Biochemist: The site on UPF0102 protein C0608_06660, from a Deltaproteobacteria bacterium, mixes hydrophobic side chains with charged ones and backbone groups that need hydrogen bonds. How does a 66-residue minibinder cover the greasy parts while satisfying the polar ones?

The target is: MRGKGGISGAAGEELAAEHLKSSGYRIVERNWRCRQGELDIVAVDGKTLVFVEVKARGAGARTTPLEAVDLYKQRKLIKAAKQYISEKSLGNVGARFDVVTVTQGCDSPVVEIIADAFMLEGGWE

The starting binder is: MKIIARRGDRSLDVHYASGENNVLVRYEDENGEPAVAAFSLEELGLPPDPTDDEVVDAVERAIAAQ

This is the structural model for those sequences.
Amino acid sequence: MRGKGGISGAAGEELAAEHLKSSGYRIVERNWRCRQGELDIVAVDGKTLVFVEVKARGAGARTTPLEAVDLYKQRKLIKAAKQYISEKSLGNVGARFDVVTVTQGCDSPVVEIIADAFMLEGGWE
Amino acid sequence: MKIIARRGDRSLDVHYASGENNVLVRYEDENGEPAVAAFSLEELGLPPDPTDDEVVDAVERAIAAQ
């Protein structure tokens, strides 16, 4: 077994943060909480506000946007993101949700960014 | 963070608070669309705990250079 057991939530978030920075993201907030929910990482990628959900996975797990974050969780994340935007008075900025998976590998963790994993704004219904 | 500058004609909002290392900026890009940027004080060429005016001036230069 490589490392001291599996990847903890805190260790996974740190690895995700490091990977995001090396990929050009600027991290603005971590572990932001409000009445509506929690946001793992808030970042800026280019001109876009990005909310990042971090998923720690065991070896061999498949990673897909639908499998990684279910619809109930997506709705809670969207509500928290809208609260963040309101509290920071950011107005109608472009924003998206990314997922970062941290998967235990044989020699080292594998970190992947799934950009634009789900929409912040559901269409007009 | 608090808004330390607001420019209505360009929708430039600069968010900074004393003791923080990051500056978050909401602005209007070259196409007139809402955009965000984030800068560290080091990237802006600023010392720790700069004045609000120093932050705004540095941000305006950084945004204009894009």

Structural biologist: We can follow that trial by trial, comparing each variant with the reference, the best design so far. All structures and outcomes here are computed predictions, untested by experiment.

Biochemist: What comes of mutating the binder's glutamate 30 to threonine and alanine 37 to isoleucine?

Structural biologist: Glu30 forms a salt bridge with target Lys47, and Ala37 grazes target Val44. The result is a predicted loss. The binder cannot be placed reliably, so neither mutation can be singled out.

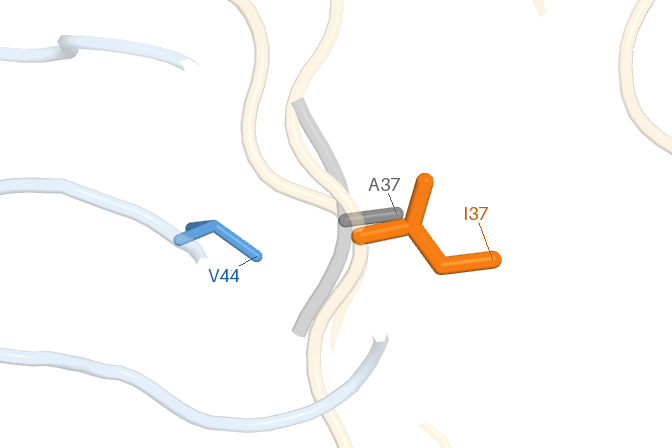
Alanine 37 to isoleucine beside target Val44, with the old side chain gray, the new one orange and target residues blue. Each close-up shows one of several predicted models, with close polar atoms joined by dashes; the discussion ignores those that don't recur across predictions.

Biochemist: And aspartate 29 to glutamate with proline 34 to methionine?

Structural biologist: Asp29 pairs with target Lys47, while Pro34 rests against target Asn92 and Val93. The prediction hardly moves. Both replacements keep those partners, which may be why.

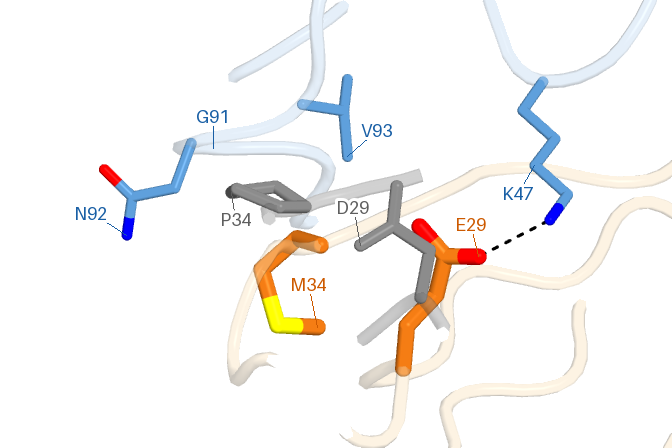
Proline 34 to methionine and aspartate 29 to glutamate, with target Lys47, Asn92 and Val93.

Biochemist: What about histidine 15 to leucine and alanine 17 to asparagine?

Structural biologist: His15 lies against target Lys88, and Ala17 has no steady partner. This is a draw. Leu15 still meets that lysine, and Asn17 hydrogen-bonds to the backbone of target Val28, without net benefit.

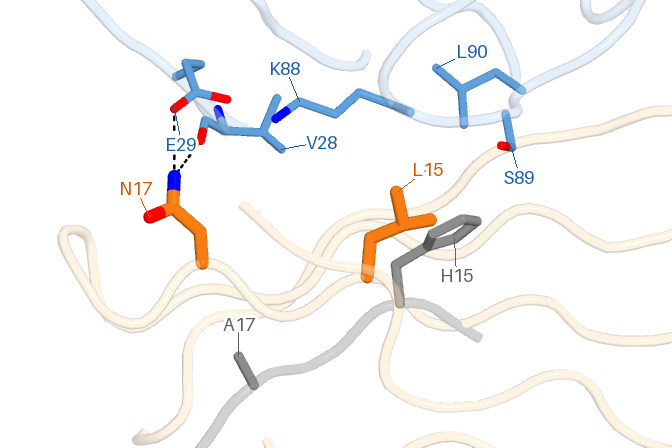
Histidine 15 to leucine and alanine 17 to asparagine, with target Val28 and Lys88.

Biochemist: Glutamate 30 to isoleucine, together with glutamate 43 to lysine?

Structural biologist: These glutamates form salt bridges with target Lys47 and Arg26, respectively. A large predicted loss follows, with no dependable placement. Removing both acids and putting a positive charge near an arginine probably spoils the electrostatic match.

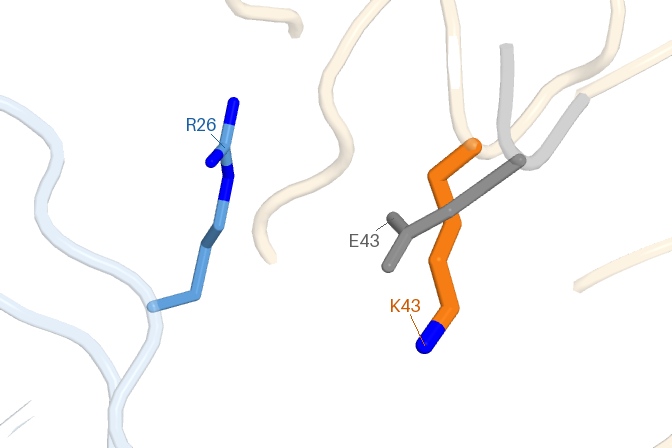
Glutamate 43 to lysine, with target Arg26.

Biochemist: How do leucine 24 to lysine and tyrosine 27 to phenylalanine fare?

Structural biologist: Leu24 nestles against target Val28 and Leu90, while Tyr27 skims target Lys47. The predicted loss is large, and the complex becomes uncertain. Burying a charge among hydrophobic residues is the likelier cause, though it is not isolated.

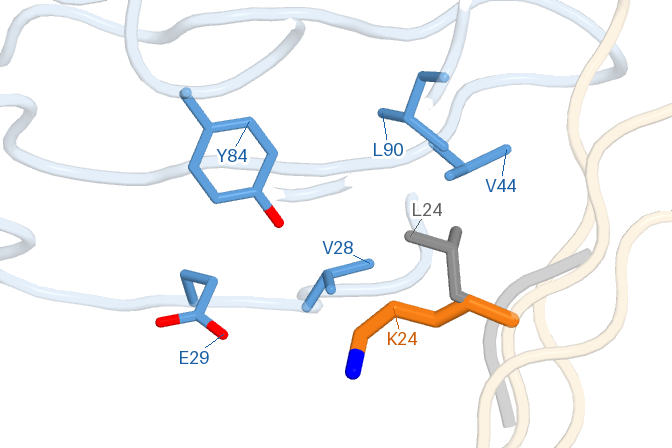
Leucine 24 to lysine, overlaid on the reference pose, with target Val28 and Leu90.

Biochemist: Suppose we take aspartate 13 to threonine and alanine 17 to asparagine.

Structural biologist: Asp13 only brushes target Ser89, and Ala17 holds nothing steadily. The pair gives a large predicted gain and becomes the reference. Thr13 grazes target Lys88 and Ser89, Asn17 hydrogen-bonds to target Glu29, and binder Lys2 now bonds to target Ser89. Asn17 brings no gain alongside Leu15, so the benefit may come from Thr13 or depend on keeping His15.

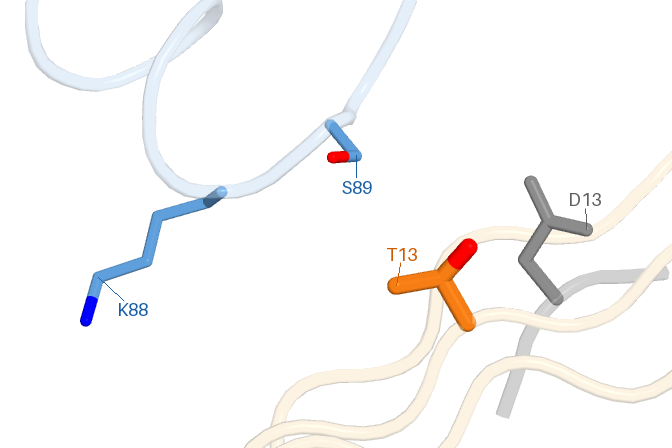
Aspartate 13 to threonine, with target Lys88 and Ser89.

Biochemist: What of proline 34 to tryptophan and alanine 35 to tyrosine?

Structural biologist: Pro34 sits on target Asn92 and Val93, and Ala35 just reaches that valine. Things stay about level. Trp34 keeps the same partners and Tyr35 leans on target Lys47, so extra bulk here seems tolerated but unrewarded.

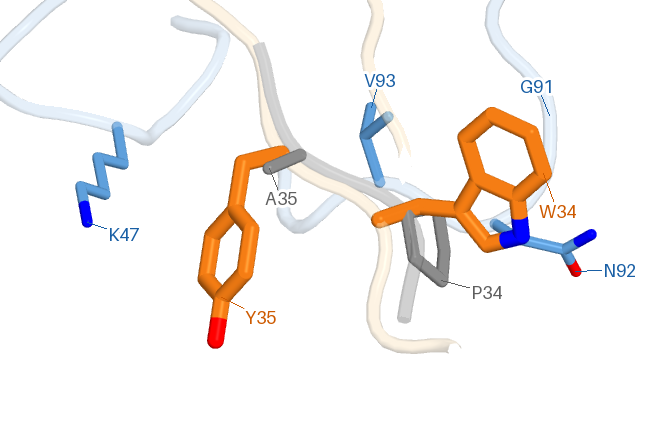
Proline 34 to tryptophan and alanine 35 to tyrosine, with target Lys47, Asn92 and Val93.

Biochemist: And asparagine 17 to tyrosine with the binder's arginine 26 to valine?

Structural biologist: Asn17 bonds to target Glu29, while the arginine lies along target Leu90 and bonds to its backbone. This brings a large predicted loss. Tyr17 meets target Lys88 instead, and Val26 scarcely reaches target Leu90 and Val93. Both hydrogen bonds disappear, plausibly explaining the cost.

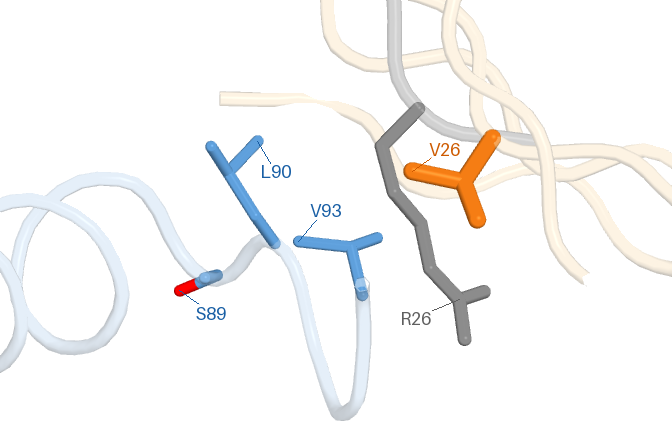
Binder arginine 26 to valine, with target Ser89, Leu90 and Val93.

Biochemist: Leucine 24 to isoleucine, plus alanine 35 to glycine?

Structural biologist: In this reference Leu24 contacts target Val28, Tyr84 and Leu90, and Ala35 brushes target Val93. It is a predicted loss. Ile24 misses the tyrosine, and binder Val36 leaves target Thr48. Isoleucine's branching may fit less well, or glycine may loosen its strand.

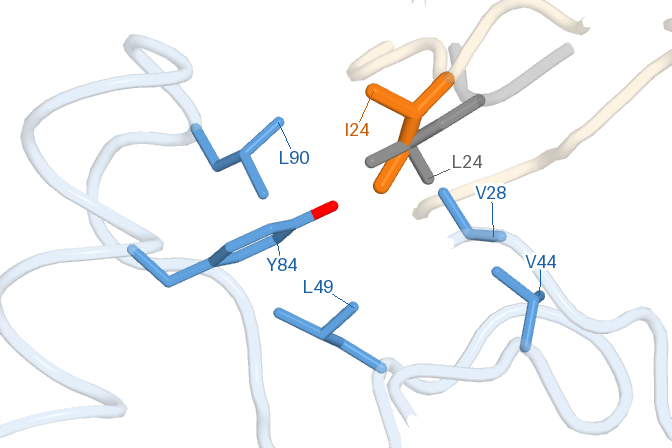
Leucine 24 to isoleucine, with target Val28, Tyr84 and Leu90.

Biochemist: What happens with leucine 24 to glutamine and alanine 37 to glycine?

Structural biologist: Leu24 occupies that same hydrophobic patch, and Ala37 lightly touches target Val44. The variant shows a large predicted loss and has no trustworthy pose. A polar amide probably suits the patch poorly, though glycine could contribute.

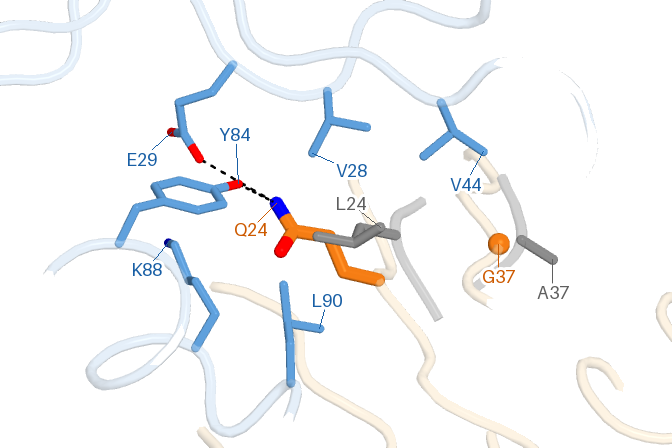
Leucine 24 to glutamine and alanine 37 to glycine, with target Val28, Val44 and Leu90.

Biochemist: And leucine 24 to tryptophan with glutamine 66 to aspartate?

Structural biologist: Leu24 again starts against target Val28, Tyr84 and Leu90, while Gln66 skims target Lys47. The outcome is a predicted loss. Trp24 adds target Val42, Val44, Leu49 and Lys88 and hydrogen-bonds to the tyrosine, while Asp66 has no steady partner. But binder Lys2, His15 and Asn22 lose their existing hydrogen bonds, so despite other new contacts, the big ring may displace its neighbours.

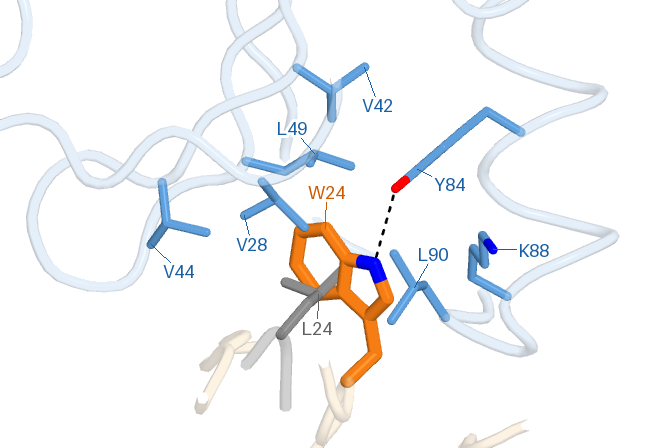
Leucine 24 to tryptophan, with target Val28, Val44, Leu49 and Tyr84.

Biochemist: How about lysine 2 to asparagine and serine 40 to glycine?

Structural biologist: Lys2 bonds to target Ser89, and Ser40 grazes target Arg26. Neither gain nor loss is predicted. Asn2 lets go and Gly40 stays marginal, but binder Asp29 and Glu30 pair with target Lys47, perhaps compensating.

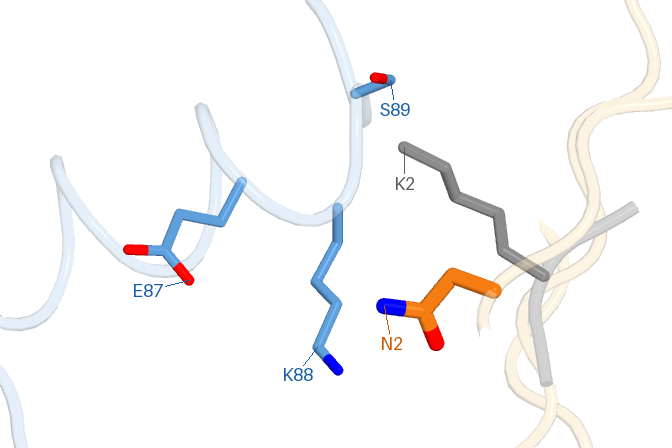
Lysine 2 to asparagine, with target Glu87, Lys88 and Ser89.

Biochemist: Isoleucine 3 to arginine, with leucine 24 to phenylalanine?

Structural biologist: Ile3 makes no lasting contact, and Leu24 touches target Val28, Tyr84 and Leu90. A predicted gain makes this the reference. Phe24 spans target Val28, Val44, Leu49 and Leu90, and binder Arg26 adds a hydrogen bond to target Asn92. Arg3 has no steady partner, so better filling of the patch is the likely, unproven, reason.

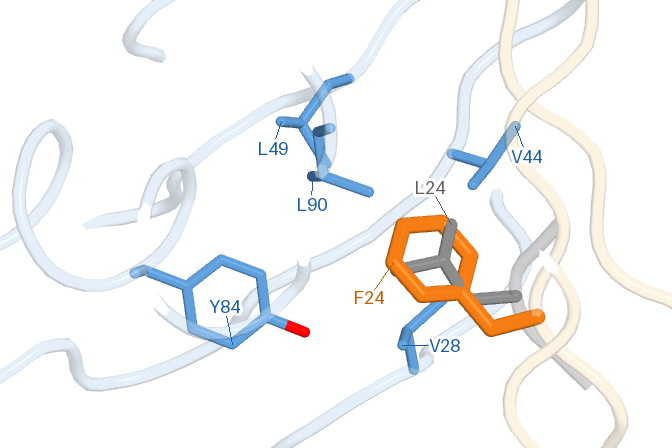
Leucine 24 to phenylalanine, with target Val28, Val44, Leu49 and Leu90.

Biochemist: What do histidine 15 to isoleucine and phenylalanine 24 to leucine do?

Structural biologist: His15 rests on target Lys88 and bonds to its backbone, while Phe24 covers the patch. Together the mutations give a predicted loss. Ile15 keeps the packing but cannot form that bond, and Leu24 falls short of target Val44 and Leu49. Either could matter.

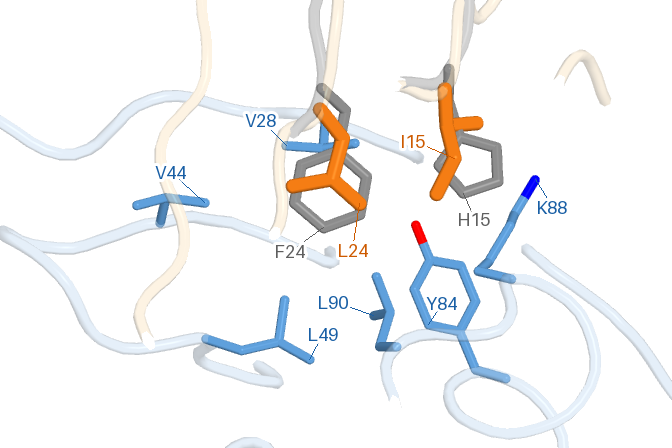
Phenylalanine 24 to leucine and histidine 15 to isoleucine, with target Val44, Leu49 and Lys88.

Biochemist: And proline 34 to asparagine with alanine 37 to valine?

Structural biologist: Pro34 contacts target Asn92 and Val93, and Ala37 brushes target Val44. Here the predicted loss is large, with no reliable pose to explain it. Position 34 accepts methionine and tryptophan, so it may need nonpolar character, or position 37 may lack room for branching.

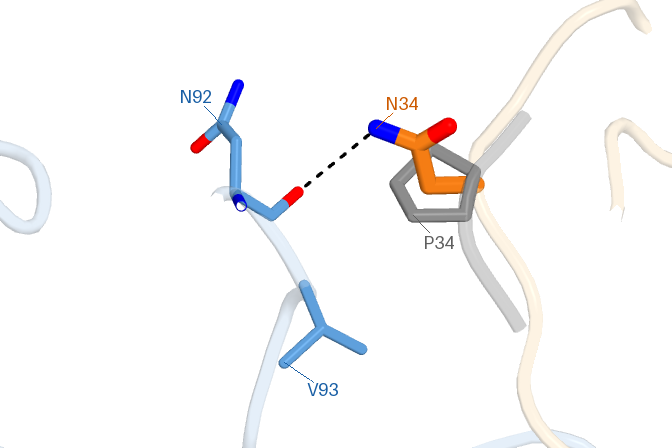
Proline 34 to asparagine, with target Asn92 and Val93.

Biochemist: Lysine 2 to asparagine, alongside phenylalanine 24 to aspartate?

Structural biologist: Lys2 bonds to target Ser89, and Phe24 fills the hydrophobic patch. A large predicted loss results, leaving the binder's position unresolved. Since Asn2 is tolerated in an earlier trial, the likely culprit is aspartate, whose charge is costly to bury.

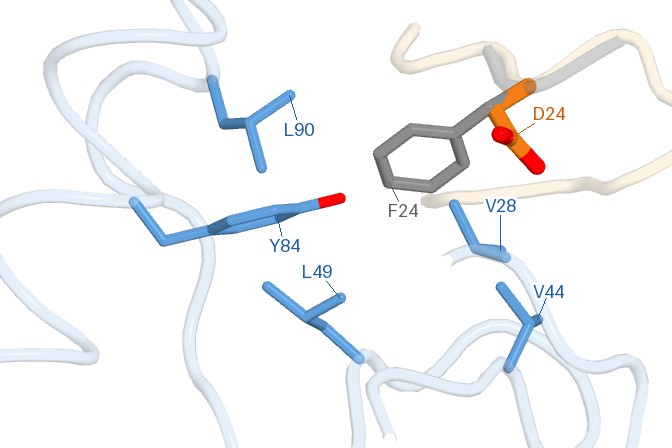
Phenylalanine 24 to aspartate, overlaid on the reference pose, with target Val28, Leu49 and Leu90.

Biochemist: What about glycine 19 to glutamate and asparagine 22 to valine?

Structural biologist: Gly19 sits in a loop with no steady partner, and Asn22 just reaches target Ile27. This is a predicted gain, and both mutations are kept. Val22 settles against target Val28, binder Thr13 bonds to the backbone of target Ser89, and Glu19 stays free. Valine favors strands and may extend the hydrophobic contact beside Phe24, though its effect is not isolated.

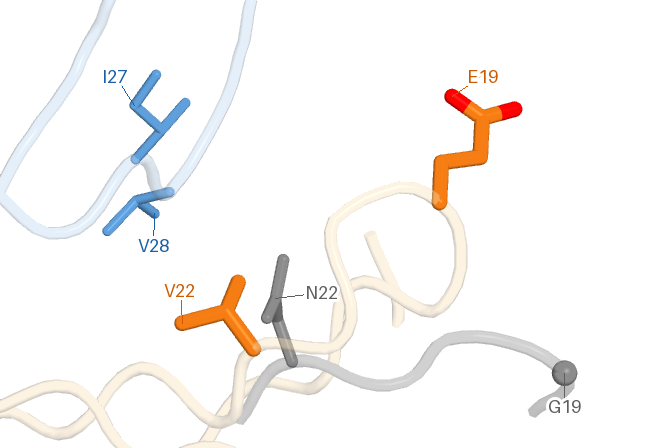
Asparagine 22 to valine and glycine 19 to glutamate, with target Ile27 and Val28.

Biochemist: Which design is best overall?

Structural biologist: That one, a large predicted gain over the start, with a confidently modelled interface. It carries Arg3, Thr13, Asn17, Glu19, Val22 and Phe24.

Its sequence is: MKRIARRGDRSLTVHYNSEENVVFVRYEDENGEPAVAAFSLEELGLPPDPTDDEVVDAVERAIAAQ

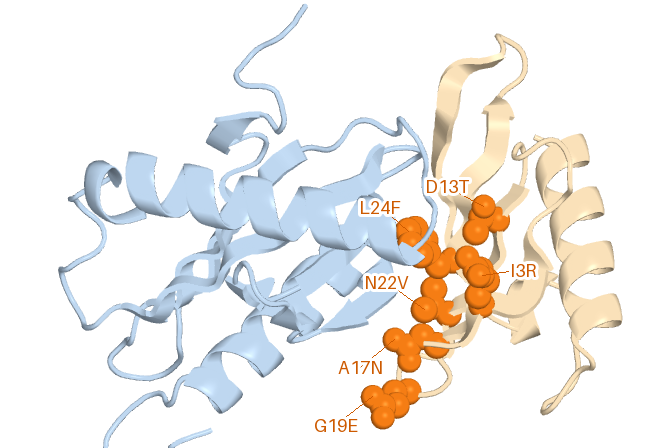
The whole final complex, target pale blue and binder pale orange, with side chains that differ from the start as orange spheres.

Biochemist: So what does this target want from a binder?

Structural biologist: The predictions favor a hydrophobic centre presented on strands. Binder Phe24 covers target Val28, Val44, Leu49 and Leu90, flanked by binder Val22 and Val36, whose backbone pairs with that of target Lys47. Binder position 34 appears to suit a nonpolar side chain.

Around that centre they favor hydrogen bonders: binder Thr13, His15, Asn17 and Arg26 reach the backbones of target Ser89, Lys88, Val28 and Leu90, respectively. Acids at binder positions 30 and 43 meet target Lys47 and Arg26.

They disfavor charged or polar residues at binder position 24, and isoleucine or tryptophan less severely. Removing both acids, replacing Asn17 and Arg26 together, or changing Ala37 also accompanies predicted losses. Because the mutations come in pairs, each single-position preference remains an inference.